Mutational analysis of a nanobody designed against TRM112-like protein

The target was the multifunctional methyltransferase subunit TRM112-like protein: MKLLTHNMLKSHVKGVKDGYPLRLSASKVELKEVTFNADFVVRMLDRIVWPVLRQTAIEIGQGDNLPTDIPADAATNEEFLRAMHHVLLEVLVLEGELECPETGRKFPIKKGIPNMLLDEDEV

The starting nanobody (VHH), numbered sequentially along the chain, was: QVQLVESGGGLVQPGGRLRLSCAASGFTFDIFLMQWYRQSPGTERELVAAINLFDDSADYGDSVKGRFTISRDNAKTTVYLEMNSLKPEDTATYYCSAHDRRGEYWGRGTQVTVSS

Predicted complex (target, then binder):
Amino acid sequence: MKLLTHNMLKSHVKGVKDGYPLRLSASKVELKEVTFNADFVVRMLDRIVWPVLRQTAIEIGQGDNLPTDIPADAATNEEFLRAMHHVLLEVLVLEGELECPETGRKFPIKKGIPNMLLDEDEV
Amino acid sequence: QVQLVESGGGLVQPGGRLRLSCAASGFTFDIFLMQWYRQSPGTERELVAAINLFDDSADYGDSVKGRFTISRDNAKTTVYLEMNSLKPEDTATYYCSAHDRRGEYWGRGTQVTVSS
Repeated sequence: MKLLTHNMLKSHVKGVKDGYPLRLSASKVELKEVTFNADFVVRMLDRIVWPVLRQTAIEIGQGDNLPTDIPADAATNEEFLRAMHHVLLEVLVLEGELECPETGRKFPIKKGIPNMLLDEDEV
Repeated sequence: QVQLVESGGGLVQPGGRLRLSCAASGFTFDIFLMQWYRQSPGTERELVAAINLFDDSADYGDSVKGRFTISRDNAKTTVYLEMNSLKPEDTATYYCSAHDRRGEYWGRGTQVTVSS
């Protein structure tokens, strides 16, 4: 699972108000090089929740040189765009789990795939 | 509301191939993840494949890796599962799911039967 995917996922368990962010427990993490695409990262600036991405990256040991806020010049700041690219796309959680912050419902990550399946009584 | 329709299931001999489709309709803006699951009678649903719609990155379950390929149509929110070298163990109902920030959506499933 890429941290991009973590940033987008919510808990949809019945009765949950926000369900965001999911708590991540990563037991196996792999780094995989992804070709840098500045235009893609710039398009993601408005779609991600930066504080969640940054904090998650820090908690798994990948948060080096991440500013607290997206810089005002982010769209032309190659150093920042490369740092964001790395944590967004190059950090893979292969094993672990996601957890609903309100209910504690757990979603396993196996082989890099989060299983978000809910039972009938949970929706 | 997002609606998902699976198609392309059927009866095939061992070693055969099928292509499943999952067409998303309605308000499909911001769908970021689509997945294939399968279920045989008396078993739990198994995650088969996933695709991230932002970058087209794909992941597979071990039982299908190297035989199945997930992809999408760039012009539509349609996801495909190309199934090659089919085995009797691949016999199941195949379900498509989609995720956006509003919720999780499911199709009704399509039957795949691999039998000699």

All structures and changes in binding were computational predictions, not measurements.

Variant 1. F29S and G103D were introduced into the starting design. Phe29 in CDR1 had no stable target contact, and Gly103 in CDR3 grazed target His12. Predicted affinity came out ahead, and this variant became the parent, the best design so far and the basis for further mutations. Ser29 made no stable contact either, but Asp103 and binder Glu104 rested against His12, and binder Arg101 gained a hydrogen bond to target Asn7. Closer seating of CDR3 was the likely benefit.

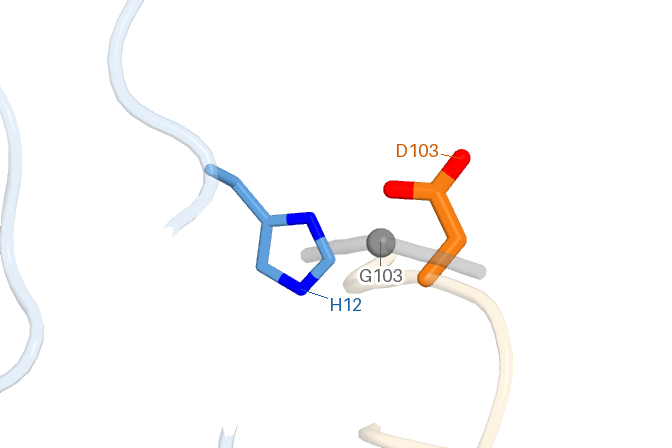
G103D near target His12, with the old side chain in gray, the new one in orange and target residues in blue. Only one of the repeated predictions is pictured each time, with dashes for its possible hydrogen bonds; the discussion ignores those that don't recur across predictions.

Variant 2. D30V and R101V were combined. Asp30 had formed a salt bridge with target Arg47, while Arg101 lay against target Met8 and hydrogen-bonded to Asn7 and the Arg47 backbone. The complex was predicted to form less readily, and the parent was kept. Val30 only brushed Arg47, and Val101 made just a backbone hydrogen bond to target Lys10. Short apolar side chains probably could not replace these polar links.

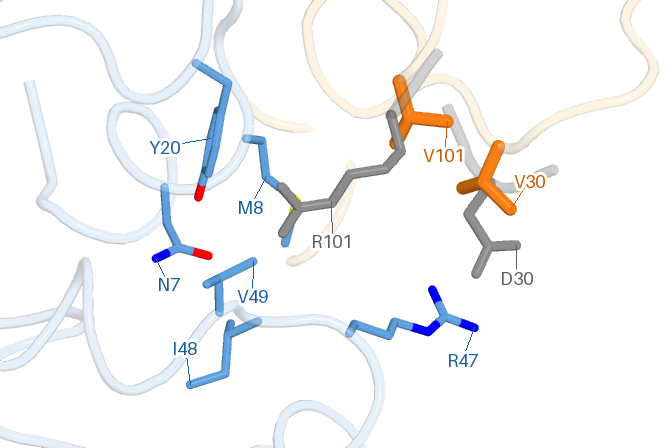
R101V and D30V with target Asn7, Met8 and Arg47.

Variant 3. N52H replaced a CDR2 residue hydrogen-bonded to target Thr5, and E104V a CDR3 residue resting on target His12. The modelled interaction gained strength, and both mutations were carried forward. His52 kept the hydrogen bond and also packed against Thr5, Val104 stayed on His12, and binder Asp55 met target Phe40. The ring may have covered Thr5 better, although either mutation could have been responsible.

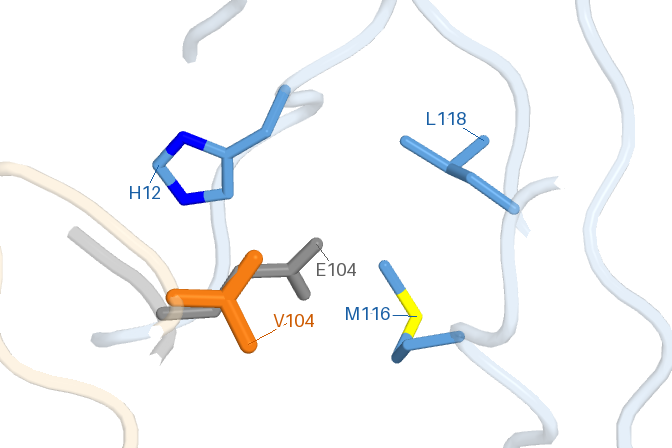
E104V with target His12, Met116 and Leu118.

Variant 4. L33G removed a CDR1 side chain that lightly touched target Leu9. Predicted target engagement fell sharply, and the parent stood. The variant could not be placed reliably on the target. So light a contact did not explain the loss; glycine may have loosened the loop carrying binder Phe32.

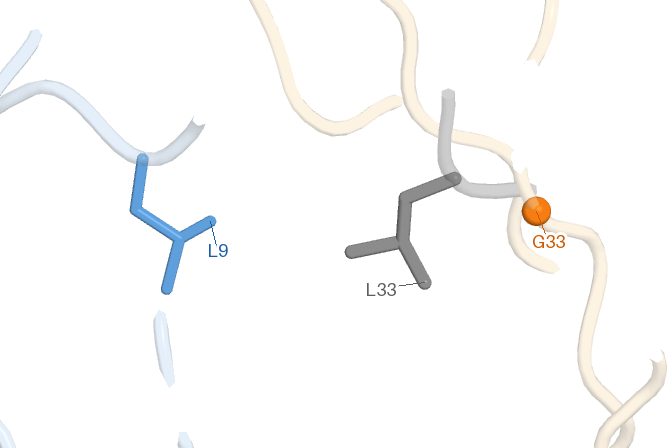
L33G beside target Leu9.

Variant 5. H99F and D103R both altered CDR3, where His99 had skimmed target Leu9 and Met116, and Asp103 now only grazed target His12. Computed affinity fell behind the parent's, and neither mutation was retained. Phe99 packed against both hydrophobic residues and Arg103 stayed peripheral, but binder Arg101 lost a hydrogen bond to target Asn7. The added packing may have been outweighed by a shift in the loop or by the charge reversal.

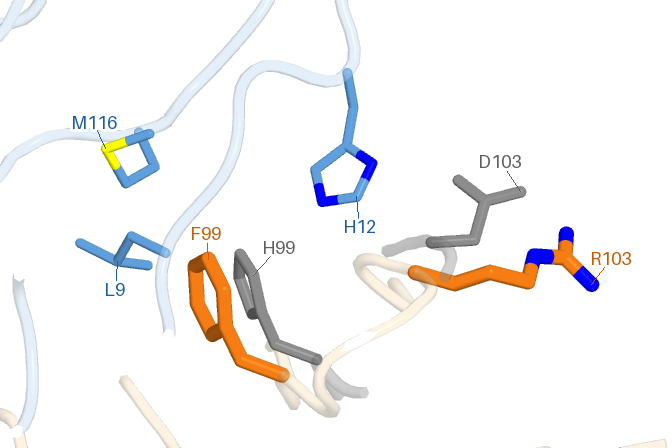
H99F and D103R with target Leu9, His12 and Met116.

Variant 6. D55H was paired with D103Q. Asp55 in CDR2 had formed a salt bridge with target Lys2 and leaned on Phe40, while Asp103 brushed target His12. The complex was expected to form less readily, so the parent remained. His55 contacted target Phe40 and Leu89 but lost the salt bridge, and Gln103 remained marginal. Extra packing apparently did not compensate for the charge pair.

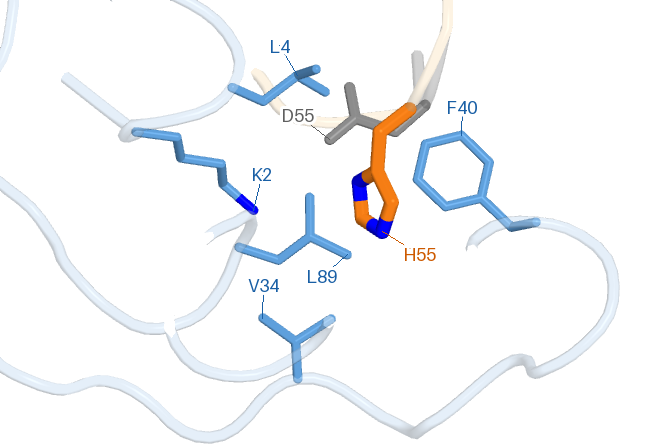
D55H with target Lys2, Phe40 and Leu89.

Variant 7. R101F and D103S replaced the arginine linking target Asn7, Met8 and Arg47, and the aspartate at the edge of target His12. The predicted interaction lost strength, and the variant was set aside. Phe101 preserved the Met8 contact without the hydrogen bonds, and Ser103 stayed peripheral. Binder Gln35 bonded to the target Pro114 backbone, but binder Phe54 lost its packing with Arg47. Bulk alone seemed insufficient at position 101.

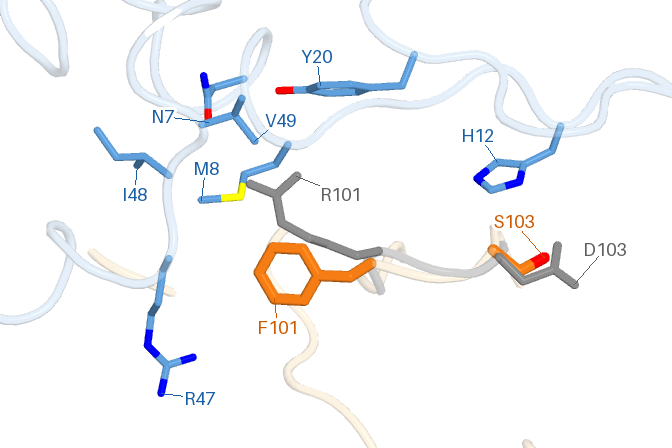
R101F and D103S with target Asn7, Met8, His12 and Arg47.

Variant 8. F32L and D55E were combined. Phe32 had rested on target Met8 and Leu9, and Asp55 had contacted target Lys2 and Phe40. Modelled engagement was greatly reduced, and the parent was kept. No dependable binding mode emerged. Both mutations preserved general chemical character, suggesting that exact shape or length mattered at one or both sites.

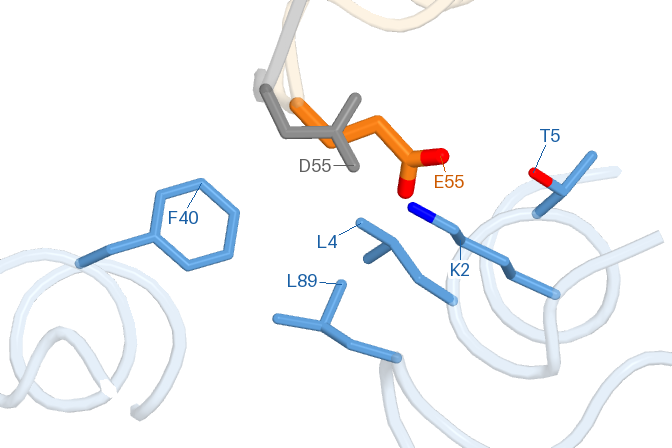
D55E with target Lys2, Phe40 and Leu89.

Variant 9. R101V was paired with D103T, again replacing the arginine that reached target Asn7, Met8 and Arg47 and the aspartate near His12. Predicted affinity came out far behind, and both were discarded. Val101 had only a backbone hydrogen bond to target Lys10, Thr103 grazed His12, and binder Phe54 lost its packing on Met8. Removing the arginine may have unsettled the neighboring hydrophobic contact.

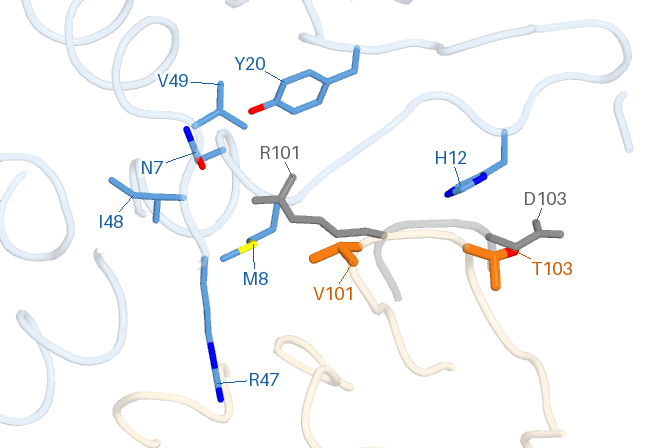
R101V and D103T with target Asn7, Met8, His12 and Arg47.

Variant 10. R101A truncated the same arginine, and V104Y enlarged the residue lying on target His12. The complex was predicted to form much less readily, leaving the parent in place. Ala101 merely brushed target Lys10. Tyr104 stayed against His12, binder Asp103 hydrogen-bonded to it, and binder His99 packed against target Leu9. These gains probably could not offset the missing arginine.

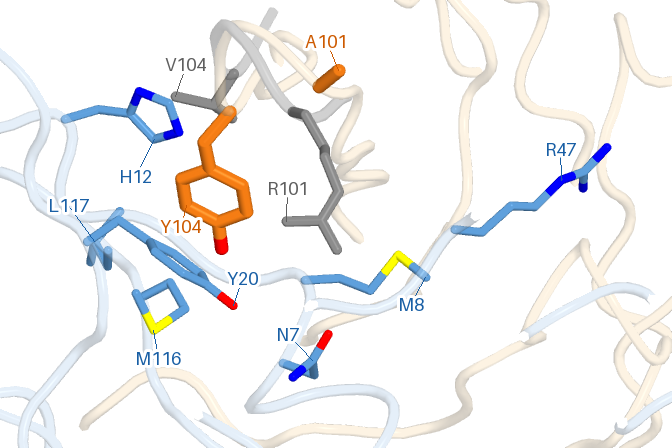
R101A and V104Y with target Asn7, Met8, His12 and Arg47.

Variant 11. F54W accompanied D103V. Phe54 in CDR2 had sat among target Leu4, Met8, Phe40, Met44 and Arg47, whereas Asp103 only skimmed target His12. The computed interaction weakened greatly, and the variant was dropped. Its position on the target was uncertain. Tryptophan may have been too large for this mostly hydrophobic pocket, although D103V could have contributed.

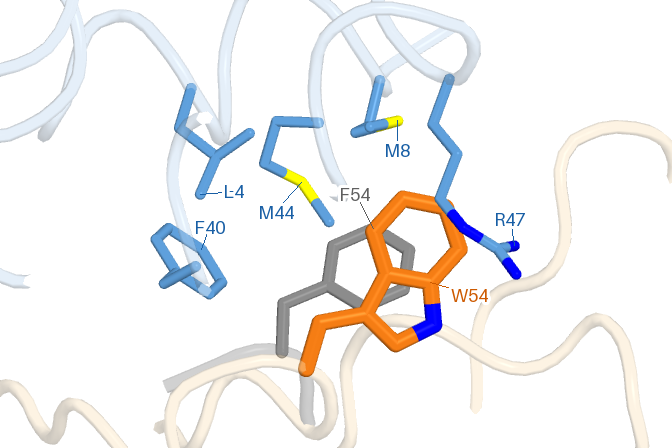
F54W with target Leu4, Met8, Phe40, Met44 and Arg47.

Variant 12. L33Y and D59G replaced a leucine grazing target Leu9 and a CDR2 aspartate lying against target Ile113. Predicted engagement improved, and the variant became the parent. Tyr33 packed against target Thr5, while Gly59 scarcely reached Ile113. Binder His52 and Asp55 met target Leu4, and framework Leu47 met target Asn115, although His52 and binder Arg101 lost hydrogen bonds to Thr5 and Asn7, respectively. Broader packing, or removal of a charge beside apolar Ile113, may have helped.

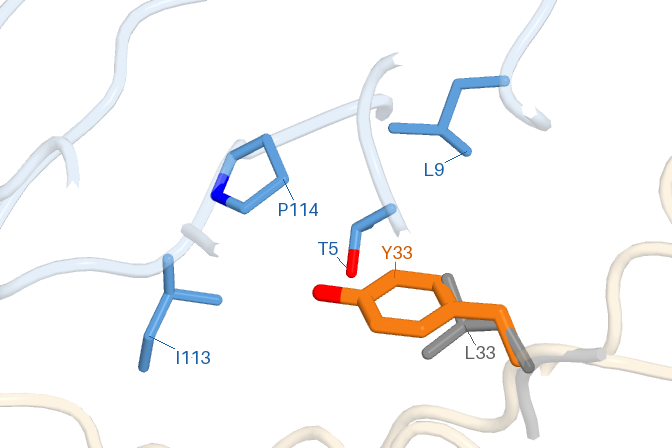
L33Y with target Thr5, Leu9, Ile113 and Pro114.

Variant 13. Y33M and F54Q replaced the aromatic residues on target Thr5 and in the pocket around target Phe40. Modelled affinity fell far behind, and the parent was retained. Met33 and Gln54 made only glancing contacts, and binder Asp55 and Ser57 lost their packing on target Leu4 and Lys2. Binder Gln35 and Arg101 gained hydrogen bonds, which apparently could not replace close aromatic packing.

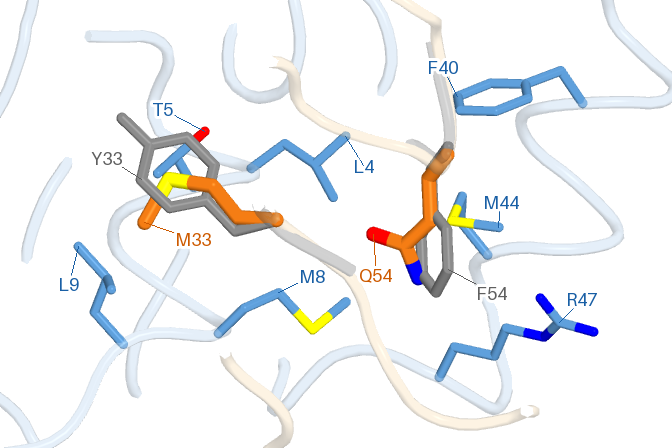
F54Q and Y33M with target Leu4, Thr5, Met8, Phe40 and Met44.

Variant 14. F32E changed the CDR1 ring resting on target Met8 and Leu9. The complex was expected to form much less readily, and the mutation was not kept. No trustworthy arrangement of the two proteins was obtained. This single mutation suggested that the greasy patch tolerated a carboxylate poorly in place of the ring.

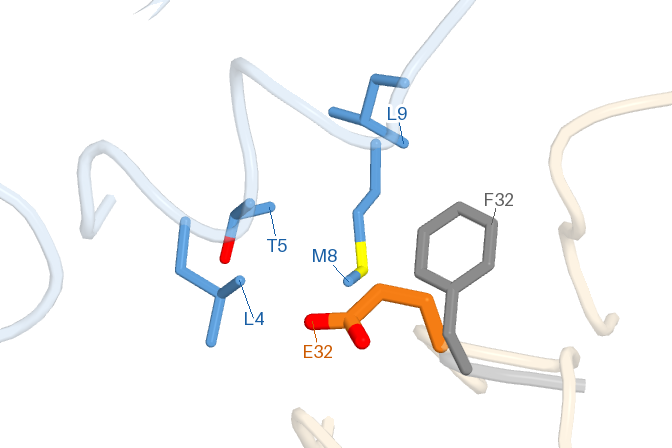
F32E with target Leu4, Thr5, Met8 and Leu9.

Variant 15. F54S and R101T shortened the phenylalanine in the target's Phe40 pocket and the arginine contacting target Met8 and the Arg47 backbone. The predicted interaction lost considerable strength, so the parent stood. Ser54 only grazed target Leu4, and Thr101 made just a backbone hydrogen bond to target Lys10. Binder Tyr33 and Gln35 gained bonds to the target backbone at Pro114 and Met116, but probably neither short side chain could fill its site.

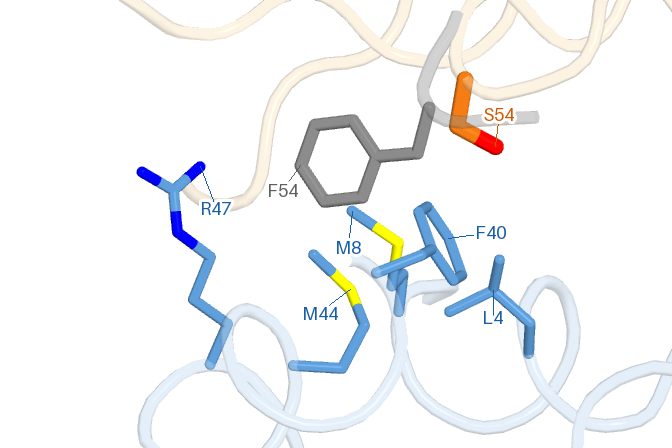
F54S with target Leu4, Met8, Phe40, Met44 and Arg47.

Variant 16. S57H enlarged a CDR2 residue lying against target Lys2. Computed engagement improved, and the mutation was carried forward. His57 contacted the same lysine, so no new partner explained the gain. The ring may have covered more of the lysine's aliphatic stem.

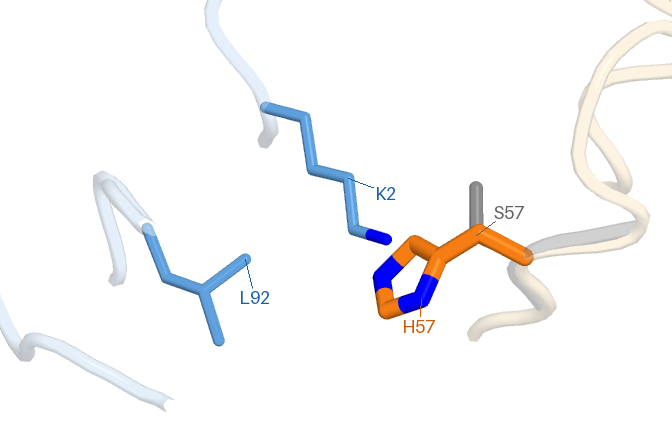
S57H with target Lys2 and Leu92.

Variant 17. F32D and Y33I replaced adjacent CDR1 rings, the first on target Met8 and Leu9 and the second on target Thr5. Predicted affinity came out far behind, and the parent was kept. Asp32 lay against target Leu4 and Met8 and hydrogen-bonded to Thr5, while Ile33 met Thr5 and target Pro114. Further hydrogen bonds appeared elsewhere, but burying a carboxylate among apolar residues likely cost more than they returned.

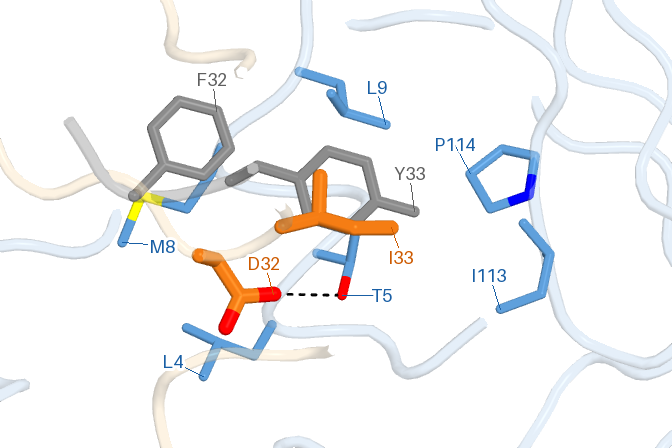
Y33I and F32D with target Leu4, Thr5, Met8, Leu9 and Pro114.

Variant 18. D55S and G59P were combined in CDR2. Asp55 had paired with target Lys2 and touched Leu89, and Gly59 had grazed target Ile113. The complex was predicted to form far less readily, and neither mutation was retained. The binding orientation was unresolved. Loss of the salt bridge, backbone strain from proline, or both may have been responsible.

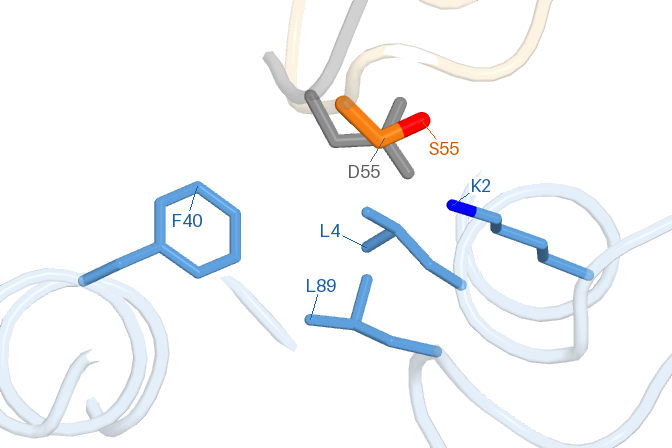
D55S with target Lys2, Phe40 and Leu89.

Variant 19. H99Q and V104I altered CDR3, where His99 now packed against target Leu9 and Met116, and Val104 against His12. The modelled interaction lost strength, and the parent remained. Ile104 kept its contact, whereas Gln99 only skimmed Leu9, His12 and Met116. Looser packing at position 99 was the likelier cause.

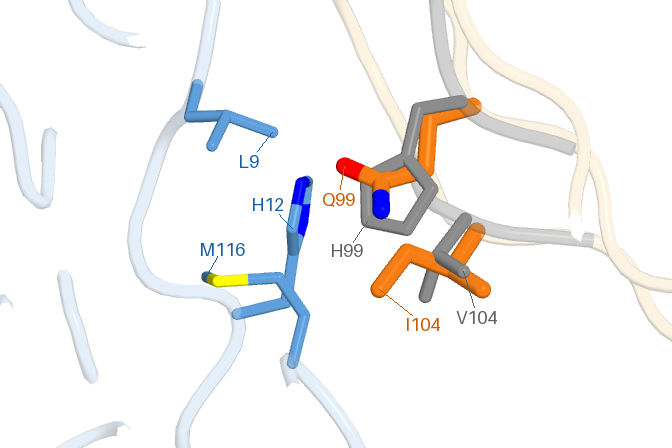
H99Q and V104I with target Leu9, His12 and Met116.

Variant 16 was the best overall, with a confidently modelled interface and much better predicted binding than the starting design. It carried F29S, L33Y, N52H, S57H, D59G, G103D and E104V, and its sequence was: QVQLVESGGGLVQPGGRLRLSCAASGFTSDIFYMQWYRQSPGTERELVAAIHLFDDHAGYGDSVKGRFTISRDNAKTTVYLEMNSLKPEDTATYYCSAHDRRDVYWGRGTQVTVSS

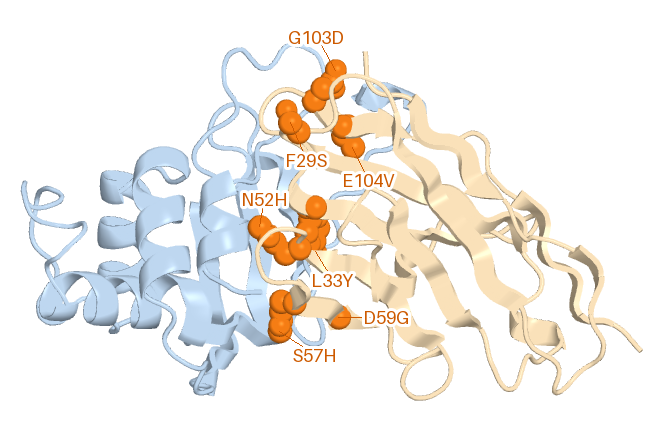
The final complex, with the target in pale blue, the binder in pale orange and side chains differing from the start as orange spheres.

The predictions favored a binder that covered the target's hydrophobic surface with fitted rings: Phe32 on target Met8 and Leu9, and Phe54 among target Met8, Phe40, Met44 and Arg47. They also favored Arg101, long enough to lie on Met8 and donate hydrogen bonds to the target backbone at Asn7 and Arg47, and Asp55, a short acid facing target Lys2. Every variant that changed one of these positions fared worse, although only F32E did so without a second mutation.

Around this core, the predictions favored rings at binder positions 33, 52 and 57, against target Thr5, Leu4 and Lys2, with His99 on target Leu9 and Met116 and Val104 on target His12. The unmutated framework supplied Tyr37, Arg45 and Trp106 against target Leu117, Leu47 against target Ile113 and Asn115, and Asp62 paired with target Lys111. The changes to avoid, on these predictions, were acids at binder position 32, glycine at 33, polar or oversized residues at 54, and giving up Asp55 or Arg101 for extra packing.